# Side-chain swaps in a minibinder against a Pseudomonadota surface antigen domain-containing protein

Target, a surface antigen domain-containing protein from Pseudomonadota: MAIAIGGLFGAIAGNQIGQQLDEADRAMAGHSLQQSLETSPVGTASGWTNPDSGNSGQTVPTRTFATSNGTPCREFTTTVNVGGQSQEAYGTACRQADGSWKITN

Starting binder: DEKEKVKKKMEEAIKEMEEIIKKIEGKDSDVAIEVKESFNQMIKSLKILEKFPVSPVIMKEIIDEYQEIIEENKKKLLKN

Computed backbone of the complex, before any changes:
Amino acid sequence: MAIAIGGLFGAIAGNQIGQQLDEADRAMAGHSLQQSLETSPVGTASGWTNPDSGNSGQTVPTRTFATSNGTPCREFTTTVNVGGQSQEAYGTACRQADGSWKITN
Amino acid sequence: DEKEKVKKKMEEAIKEMEEIIKKIEGKDSDVAIEVKESFNQMIKSLKILEKFPVSPVIMKEIIDEYQEIIEENKKKLLKN
Repeated sequence: MAIAIGGLFGAIAGNQIGQQLDEADRAMAGHSLQQSLETSPVGTASGWTNPDSGNSGQTVPTRTFATSNGTPCREFTTTVNVGGQSQEAYGTACRQADGSWKITN
Repeated sequence: DEKEKVKKKMEEAIKEMEEIIKKIEGKDSDVAIEVKESFNQMIKSLKILEKFPVSPVIMKEIIDEYQEIIEENKKKLLKN
């Protein structure tokens, strides 16, 4: 599961929005992000819903490229719905050798 | 299947870039140098991805971007 989850939600929503997500929300969001970056075409949204918290989110890959060393990277937007509010943020992640996607700053 | 289609597109892109590099090998114009450098970098990247592939969706998107760059550079070479 993504070591970058805390970094993503800190970058996306700041500390206040991140604090409104419970531990299950964050696990679902992290898993959903990894799955979206691995499988979703550019422009295709995929996401998660936590029926216990009522919170949800989605990720849309917006661009796919490779670095000069052949590392695949993807730009994306992420939306998080928490407490009746919707927040949106942008990120870039690159695929690691272990198959996970690490958010880069 | 989709994996085979993507692999074939990748091989075709590499082959096309290699052929262009060879045709301009002796040329030293700024455009020729730029194209040789760009294509060599792209070939290196694709050969790494051939060994350590990602899903066909991601591969196709990378290859499609590279094919656009190939065509753009072919146009630059024609104008020189």

All structures described here, and every gain, loss or tie in affinity, are computed rather than measured.

## Ser45Asn

In the starting design, which is the first baseline, binder Ser45 only grazes target Thr67, Ser68 and Gly70. With Asn, predicted affinity is essentially unchanged, and the swap is not kept. Asn45 hydrogen-bonds to the target's Gly70 backbone and rests against Pro72, while binder Tyr66 reaches Gly70. These additions bring no evident benefit.

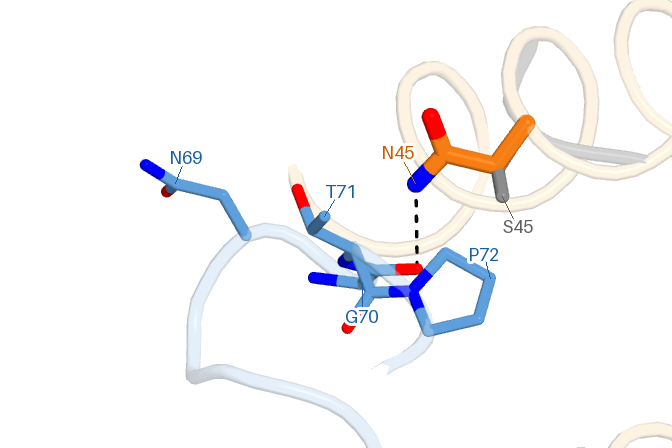
Ser45Asn near target Gly70 and Pro72, with the old binder laid onto the new pose; the old side chain is gray, the new one orange and target residues blue. These views use one predicted model apiece and draw its polar contacts as dashes; the description keeps to bonds found in a majority of the models.

## Ile58Gln

Ile58, in the binder's third helix, nestles against target Glu38, Arg74 and Trp101. The Gln variant is predicted to bind far more weakly and has no reliable docked structure. A polar amide probably suits Trp101 and the aliphatic stems of the two charged residues poorly.

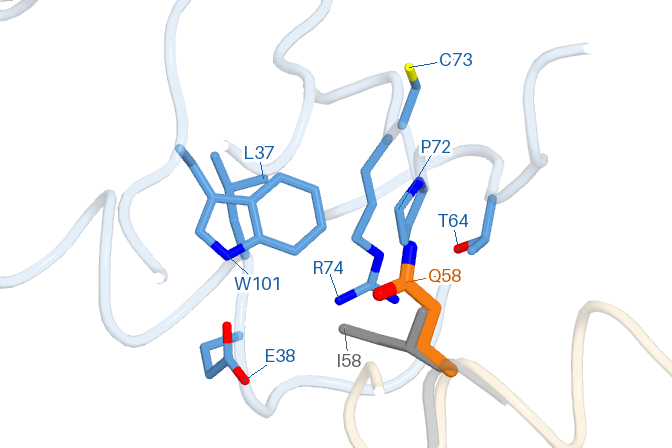
Ile58Gln laid onto the earlier pose, with target Glu38, Arg74 and Trp101.

## Ser45Asp

Binder Ser45, lightly touching the target's Thr67–Gly70 stretch, now becomes Asp. Predicted affinity decreases sharply, and the binding mode is uncertain. Because the similarly sized Asn is tolerated, the likely problem is a negative charge near backbone carbonyls, to which Asp cannot donate a hydrogen bond.

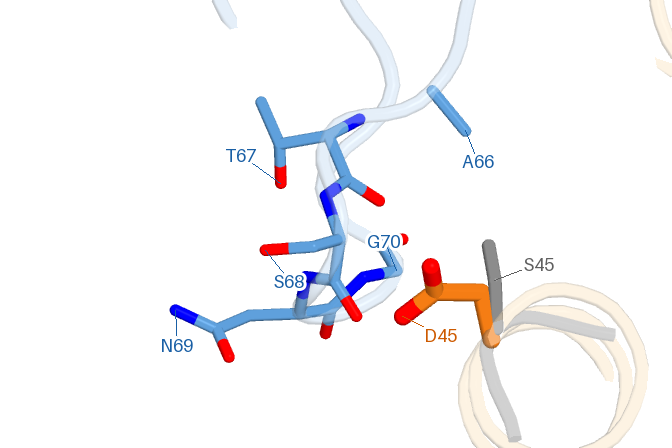
Ser45Asp laid onto the earlier pose, with target Ala66 through Gly70.

## Ile62Arg

Binder Ile62 lies against target Phe65 and Ala66. With Arg in its place, the design comes out far behind in the prediction and cannot be placed dependably. A long, charged side chain presumably fits this small nonpolar contact badly.

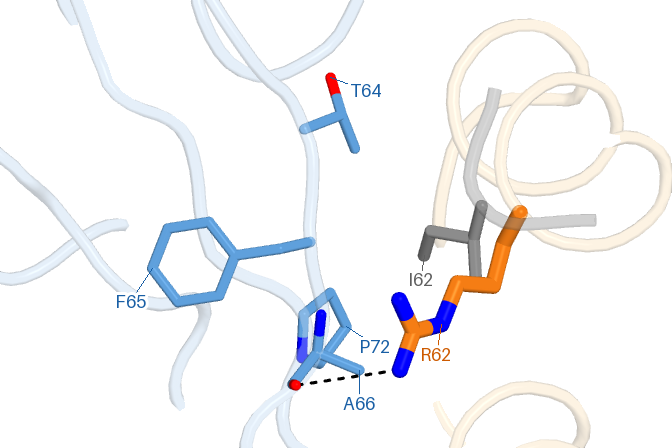
Ile62Arg beside target Thr64, Phe65, Ala66 and Pro72.

## Glu61Leu

Binder Glu61 forms a salt bridge with target Arg74, hydrogen-bonds to Thr64 and the Val42 backbone, and also leans on Val42 and Thr64. Swapping it for Leu is expected to reduce affinity greatly. No trustworthy complex emerges, probably because Leu can supply none of the polar bonds.

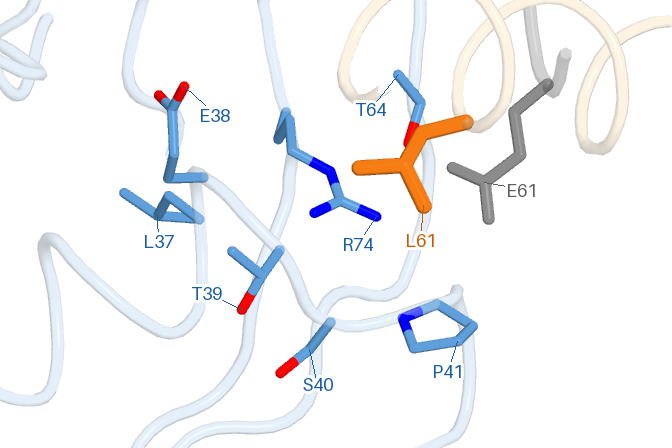
Glu61Leu near target Pro41, Thr64 and Arg74.

## Ile58Thr

Thr replaces binder Ile58 at its contact with target Glu38, Arg74 and Trp101. This variant is predicted to bind much worse, with its position on the target unresolved. Thr retains the branching of Ile but is shorter and more polar, so it likely leaves too little hydrophobic surface.

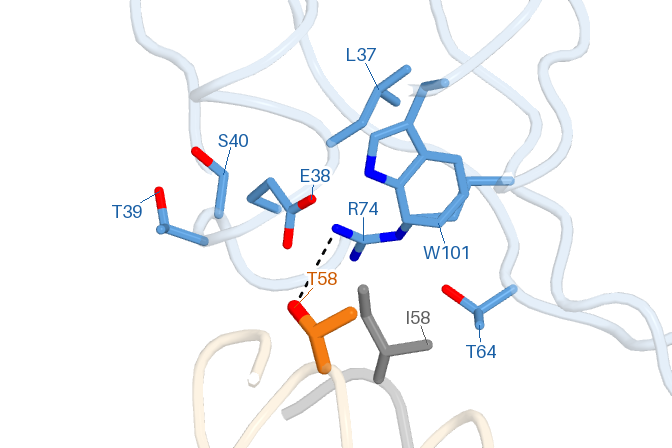
Ile58Thr among target Glu38, Arg74 and Trp101.

## Ile62Tyr

Binder Ile62, which meets target Phe65 and Ala66, is exchanged for Tyr. Predicted affinity decreases, though less steeply than with Arg, and the docking is again unreliable. The ring may preserve some nonpolar character while being too bulky for the space.

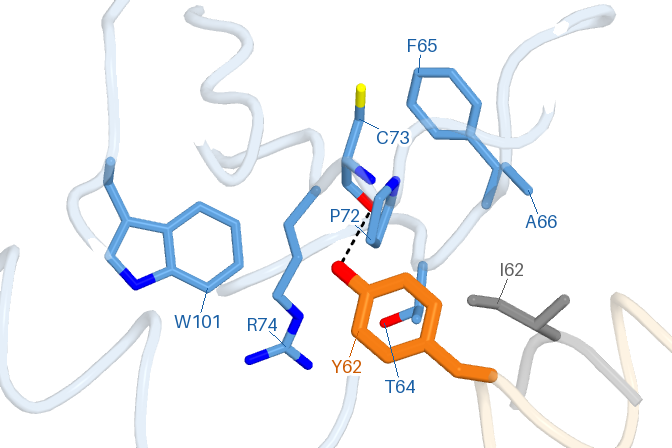
Ile62Tyr with target Phe65, Ala66 and Pro72.

## Glu61Phe

Phe takes the place of binder Glu61, the partner of target Val42, Thr64 and Arg74. The variant falls far behind the baseline in the prediction and lacks a credible bound arrangement. An aromatic ring can in principle stack on arginine, but that apparently cannot replace the carboxylate's bonds.

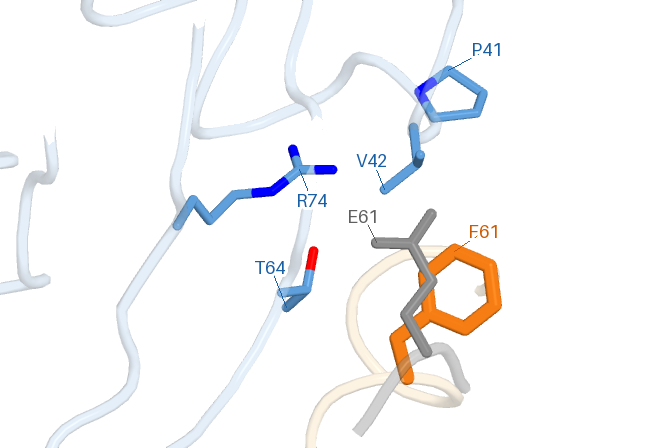
Glu61Phe facing target Val42, Thr64 and Arg74.

## Ile62Glu

This swap puts Glu where binder Ile62 touches target Phe65 and Ala66. Much weaker binding is predicted, without a well-defined complex. Both charge signs fare badly here, which suggests a cost for shielding any charged group from water at this spot.

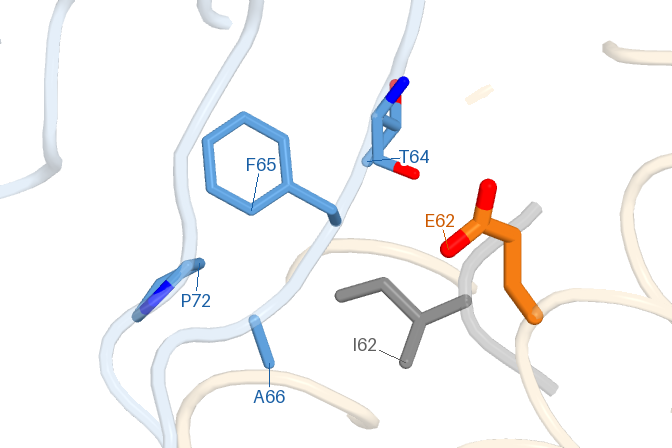
Ile62Glu next to target Phe65 and Ala66.

## Glu61Trp

Binder Glu61, bonded to target Val42, Thr64 and Arg74, becomes Trp. Predicted affinity drops steeply, and the binder's placement is doubtful. As with Leu and Phe, hydrophobic bulk seems no substitute for a charged hydrogen-bond acceptor.

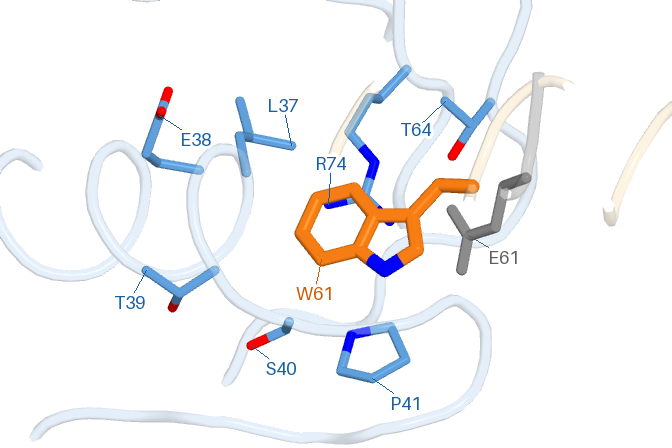
Glu61Trp near target Pro41, Thr64 and Arg74.

## Glu65Tyr

Binder Glu65 makes a salt bridge with target Arg63. The Tyr variant is predicted to bind more tightly and becomes the baseline. The salt bridge is gone, and the ring lies against target Phe65 and Ala66, extending the patch that binder Ile62 covers. This packing is plausibly worth more than an ion pair that competes with water.

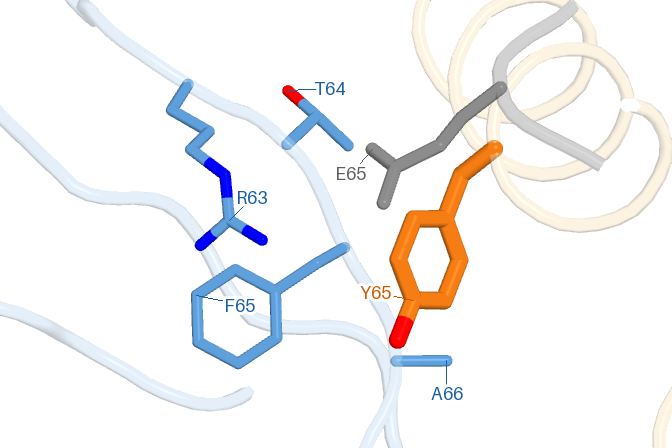
Glu65Tyr with target Arg63, Phe65 and Ala66.

## Ile58Glu

In the Tyr65 baseline, Glu replaces binder Ile58, the neighbor of target Glu38, Arg74 and Trp101. The swap is expected to reduce affinity severely and yields no dependable structure. Although Arg74 offers an opposite charge, target Glu38 and binder Glu61 are acidic and close by. Together with Gln and Thr, the result points to a need for a hydrophobic residue.

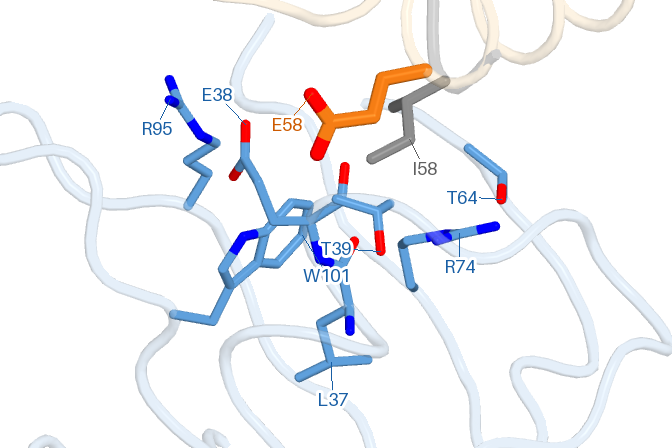
Ile58Glu laid onto the earlier pose, with target Glu38, Arg74 and Trp101.

## Gln41Met

Gln41, in the binder's second helix, touches target Ser68. Met leaves predicted affinity about level and is not carried forward. It contacts target Asn69 instead, and binder Ser45 gains a hydrogen bond to the Gly70 backbone. Contacts along this target loop again appear to matter little.

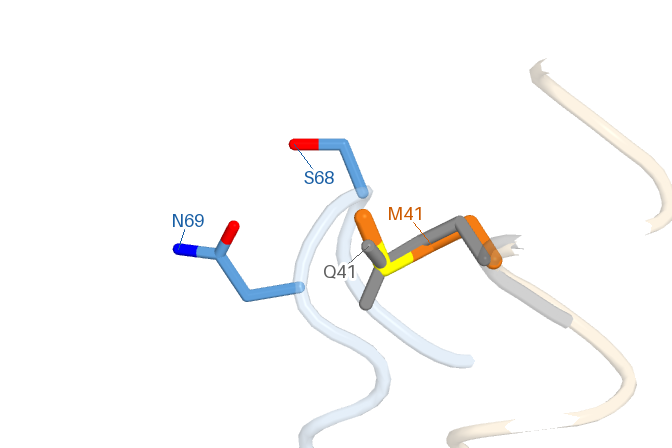
Gln41Met beside target Ser68 and Asn69.

## Phe52His

Phe52 sits in the loop between the binder's second and third helices and makes no consistent target contact. With His, the design is predicted to bind worse. His52 also stays clear of the target. Binder Ser45 gains a hydrogen bond to the target's Thr67 backbone, but binder Tyr65 and Tyr66 both lose touch with target Ala66, so an indirect shift in seating may be responsible.

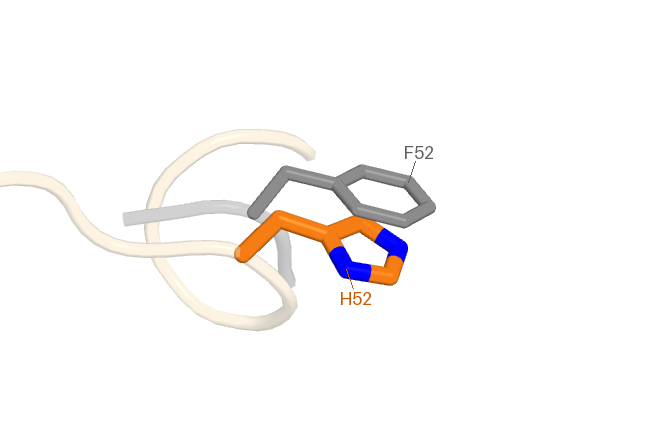
Phe52His, with the old binder laid onto the new pose and no target residue close enough to draw.

## Tyr65His

Binder Tyr65, resting on target Phe65 and Ala66, is changed to His. The variant comes out far behind in the prediction, with no firm binding mode. The smaller, more polar ring probably covers this patch inadequately.

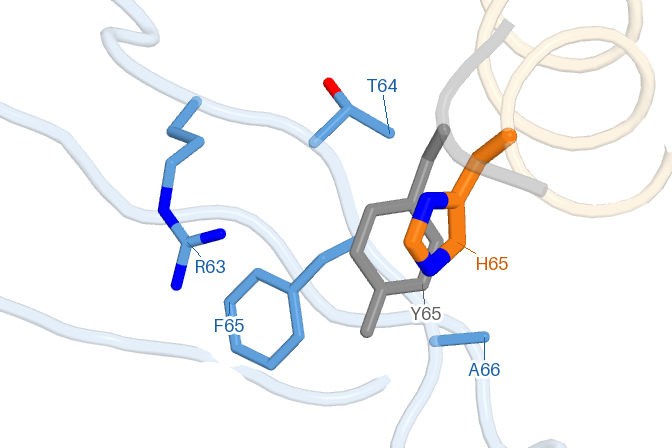
Tyr65His near target Arg63, Phe65 and Ala66.

## Tyr65Trp

Trp is tried at the same contact between binder Tyr65 and target Phe65 and Ala66. Predicted affinity again decreases sharply, and the complex is poorly determined. Aromatic character alone thus seems insufficient, and the size, shape or hydroxyl of Tyr may be what counts.

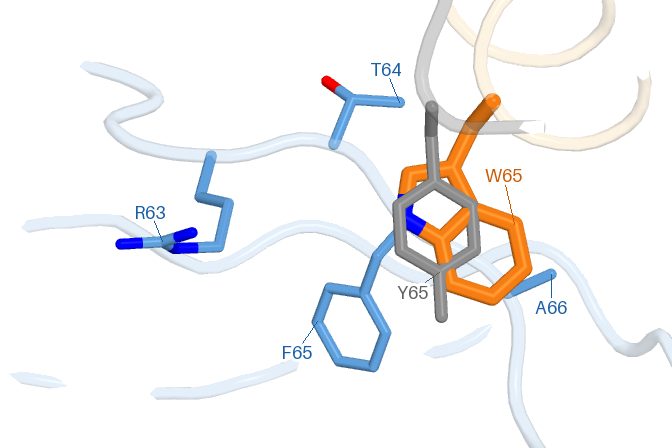
Tyr65Trp near target Arg63, Phe65 and Ala66.

## Phe52Gln

Binder Phe52, which has no persistent target partner, is swapped for Gln. The variant comes out ahead in the prediction and is the new baseline, retaining Tyr65. Gln52 itself only brushes target Arg95. However, the backbones of binder Pro53 and Ser55 gain hydrogen bonds to target Arg95 and Glu38, respectively. Binder Val57 reaches target Thr39, while binder Val54 leaves target Pro72. The benefit likely comes from a repositioned loop and, given the His result, not from polarity alone.

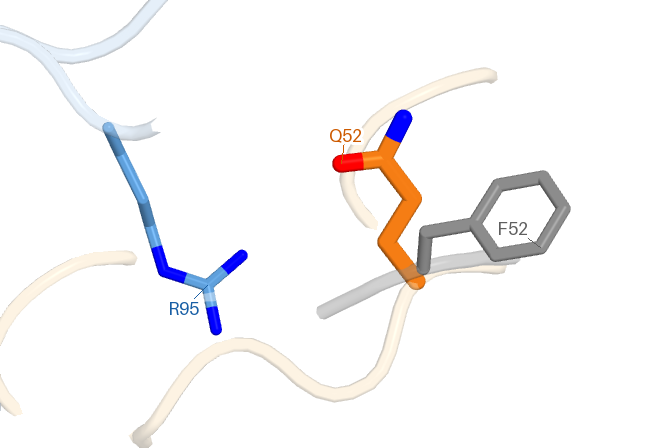
Phe52Gln with target Arg95.

## Pro56Thr

Pro56, at the start of the binder's third helix, has no lasting contact with the target. Thr is expected to enhance affinity, and the swap is kept. Thr56 makes no regular contact either, so the contacts do not explain the gain. Releasing proline's backbone constraint might help the adjacent loop settle.

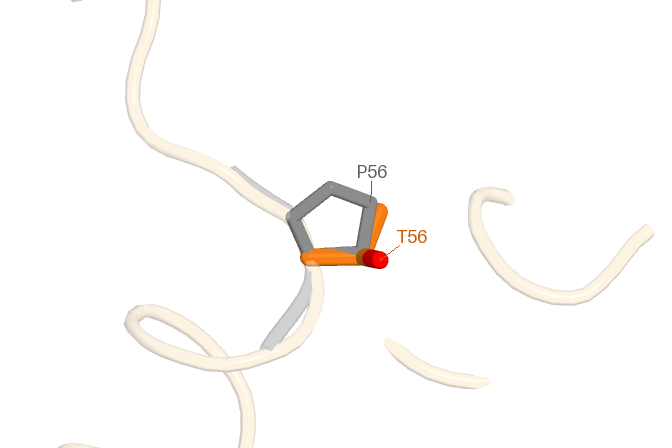
Pro56Thr, with no target residue close enough to draw.

## The resulting design

The best design combines Glu65Tyr, Phe52Gln and Pro56Thr. It is predicted to bind far better than the starting binder, and its interface is modelled with confidence.

Final binder: DEKEKVKKKMEEAIKEMEEIIKKIEGKDSDVAIEVKESFNQMIKSLKILEKQPVSTVIMKEIIDYYQEIIEENKKKLLKN

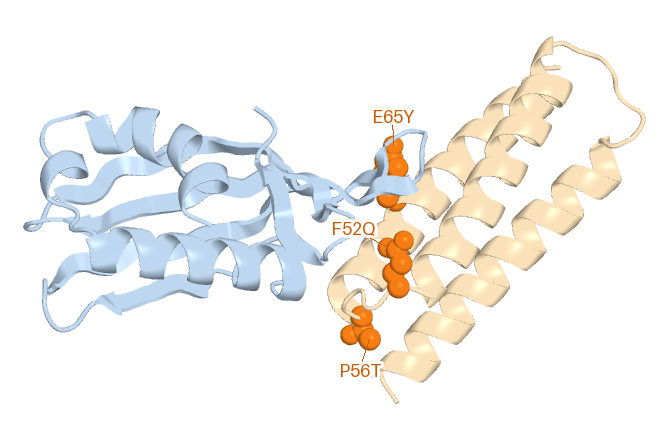
The final complex, with the target pale blue, the binder pale orange and side chains that differ from the start as orange spheres.

## What the target wants from a binder

The predictions favor an interface carried by positions 58, 61, 62 and 65 of the binder's third helix. Position 58 calls for a hydrophobic side chain, here Ile, against target Glu38, Pro72, Arg74 and Trp101. Position 61 favors Glu, whose carboxylate links target Arg74, Thr64 and the Val42 backbone. Position 62 suits the compact, nonpolar Ile against target Thr64, Phe65, Ala66 and Pro72. At position 65, Tyr on target Phe65 and Ala66 is preferred to a salt bridge with Arg63.

The loop before this helix adds hydrogen bonds to target Glu38 and Arg95. Around it, the predictions favor Gln52 and Thr56, although these make little or no direct contact. Binder positions 41 and 45 tolerate the uncharged swaps tried, without predicted gain.

The computed results argue against polar or charged residues at binder position 58, hydrophobic ones at 61, and charged or bulky ones at 62. They also disfavor His or Trp at 65, Asp at 45 and His at 52.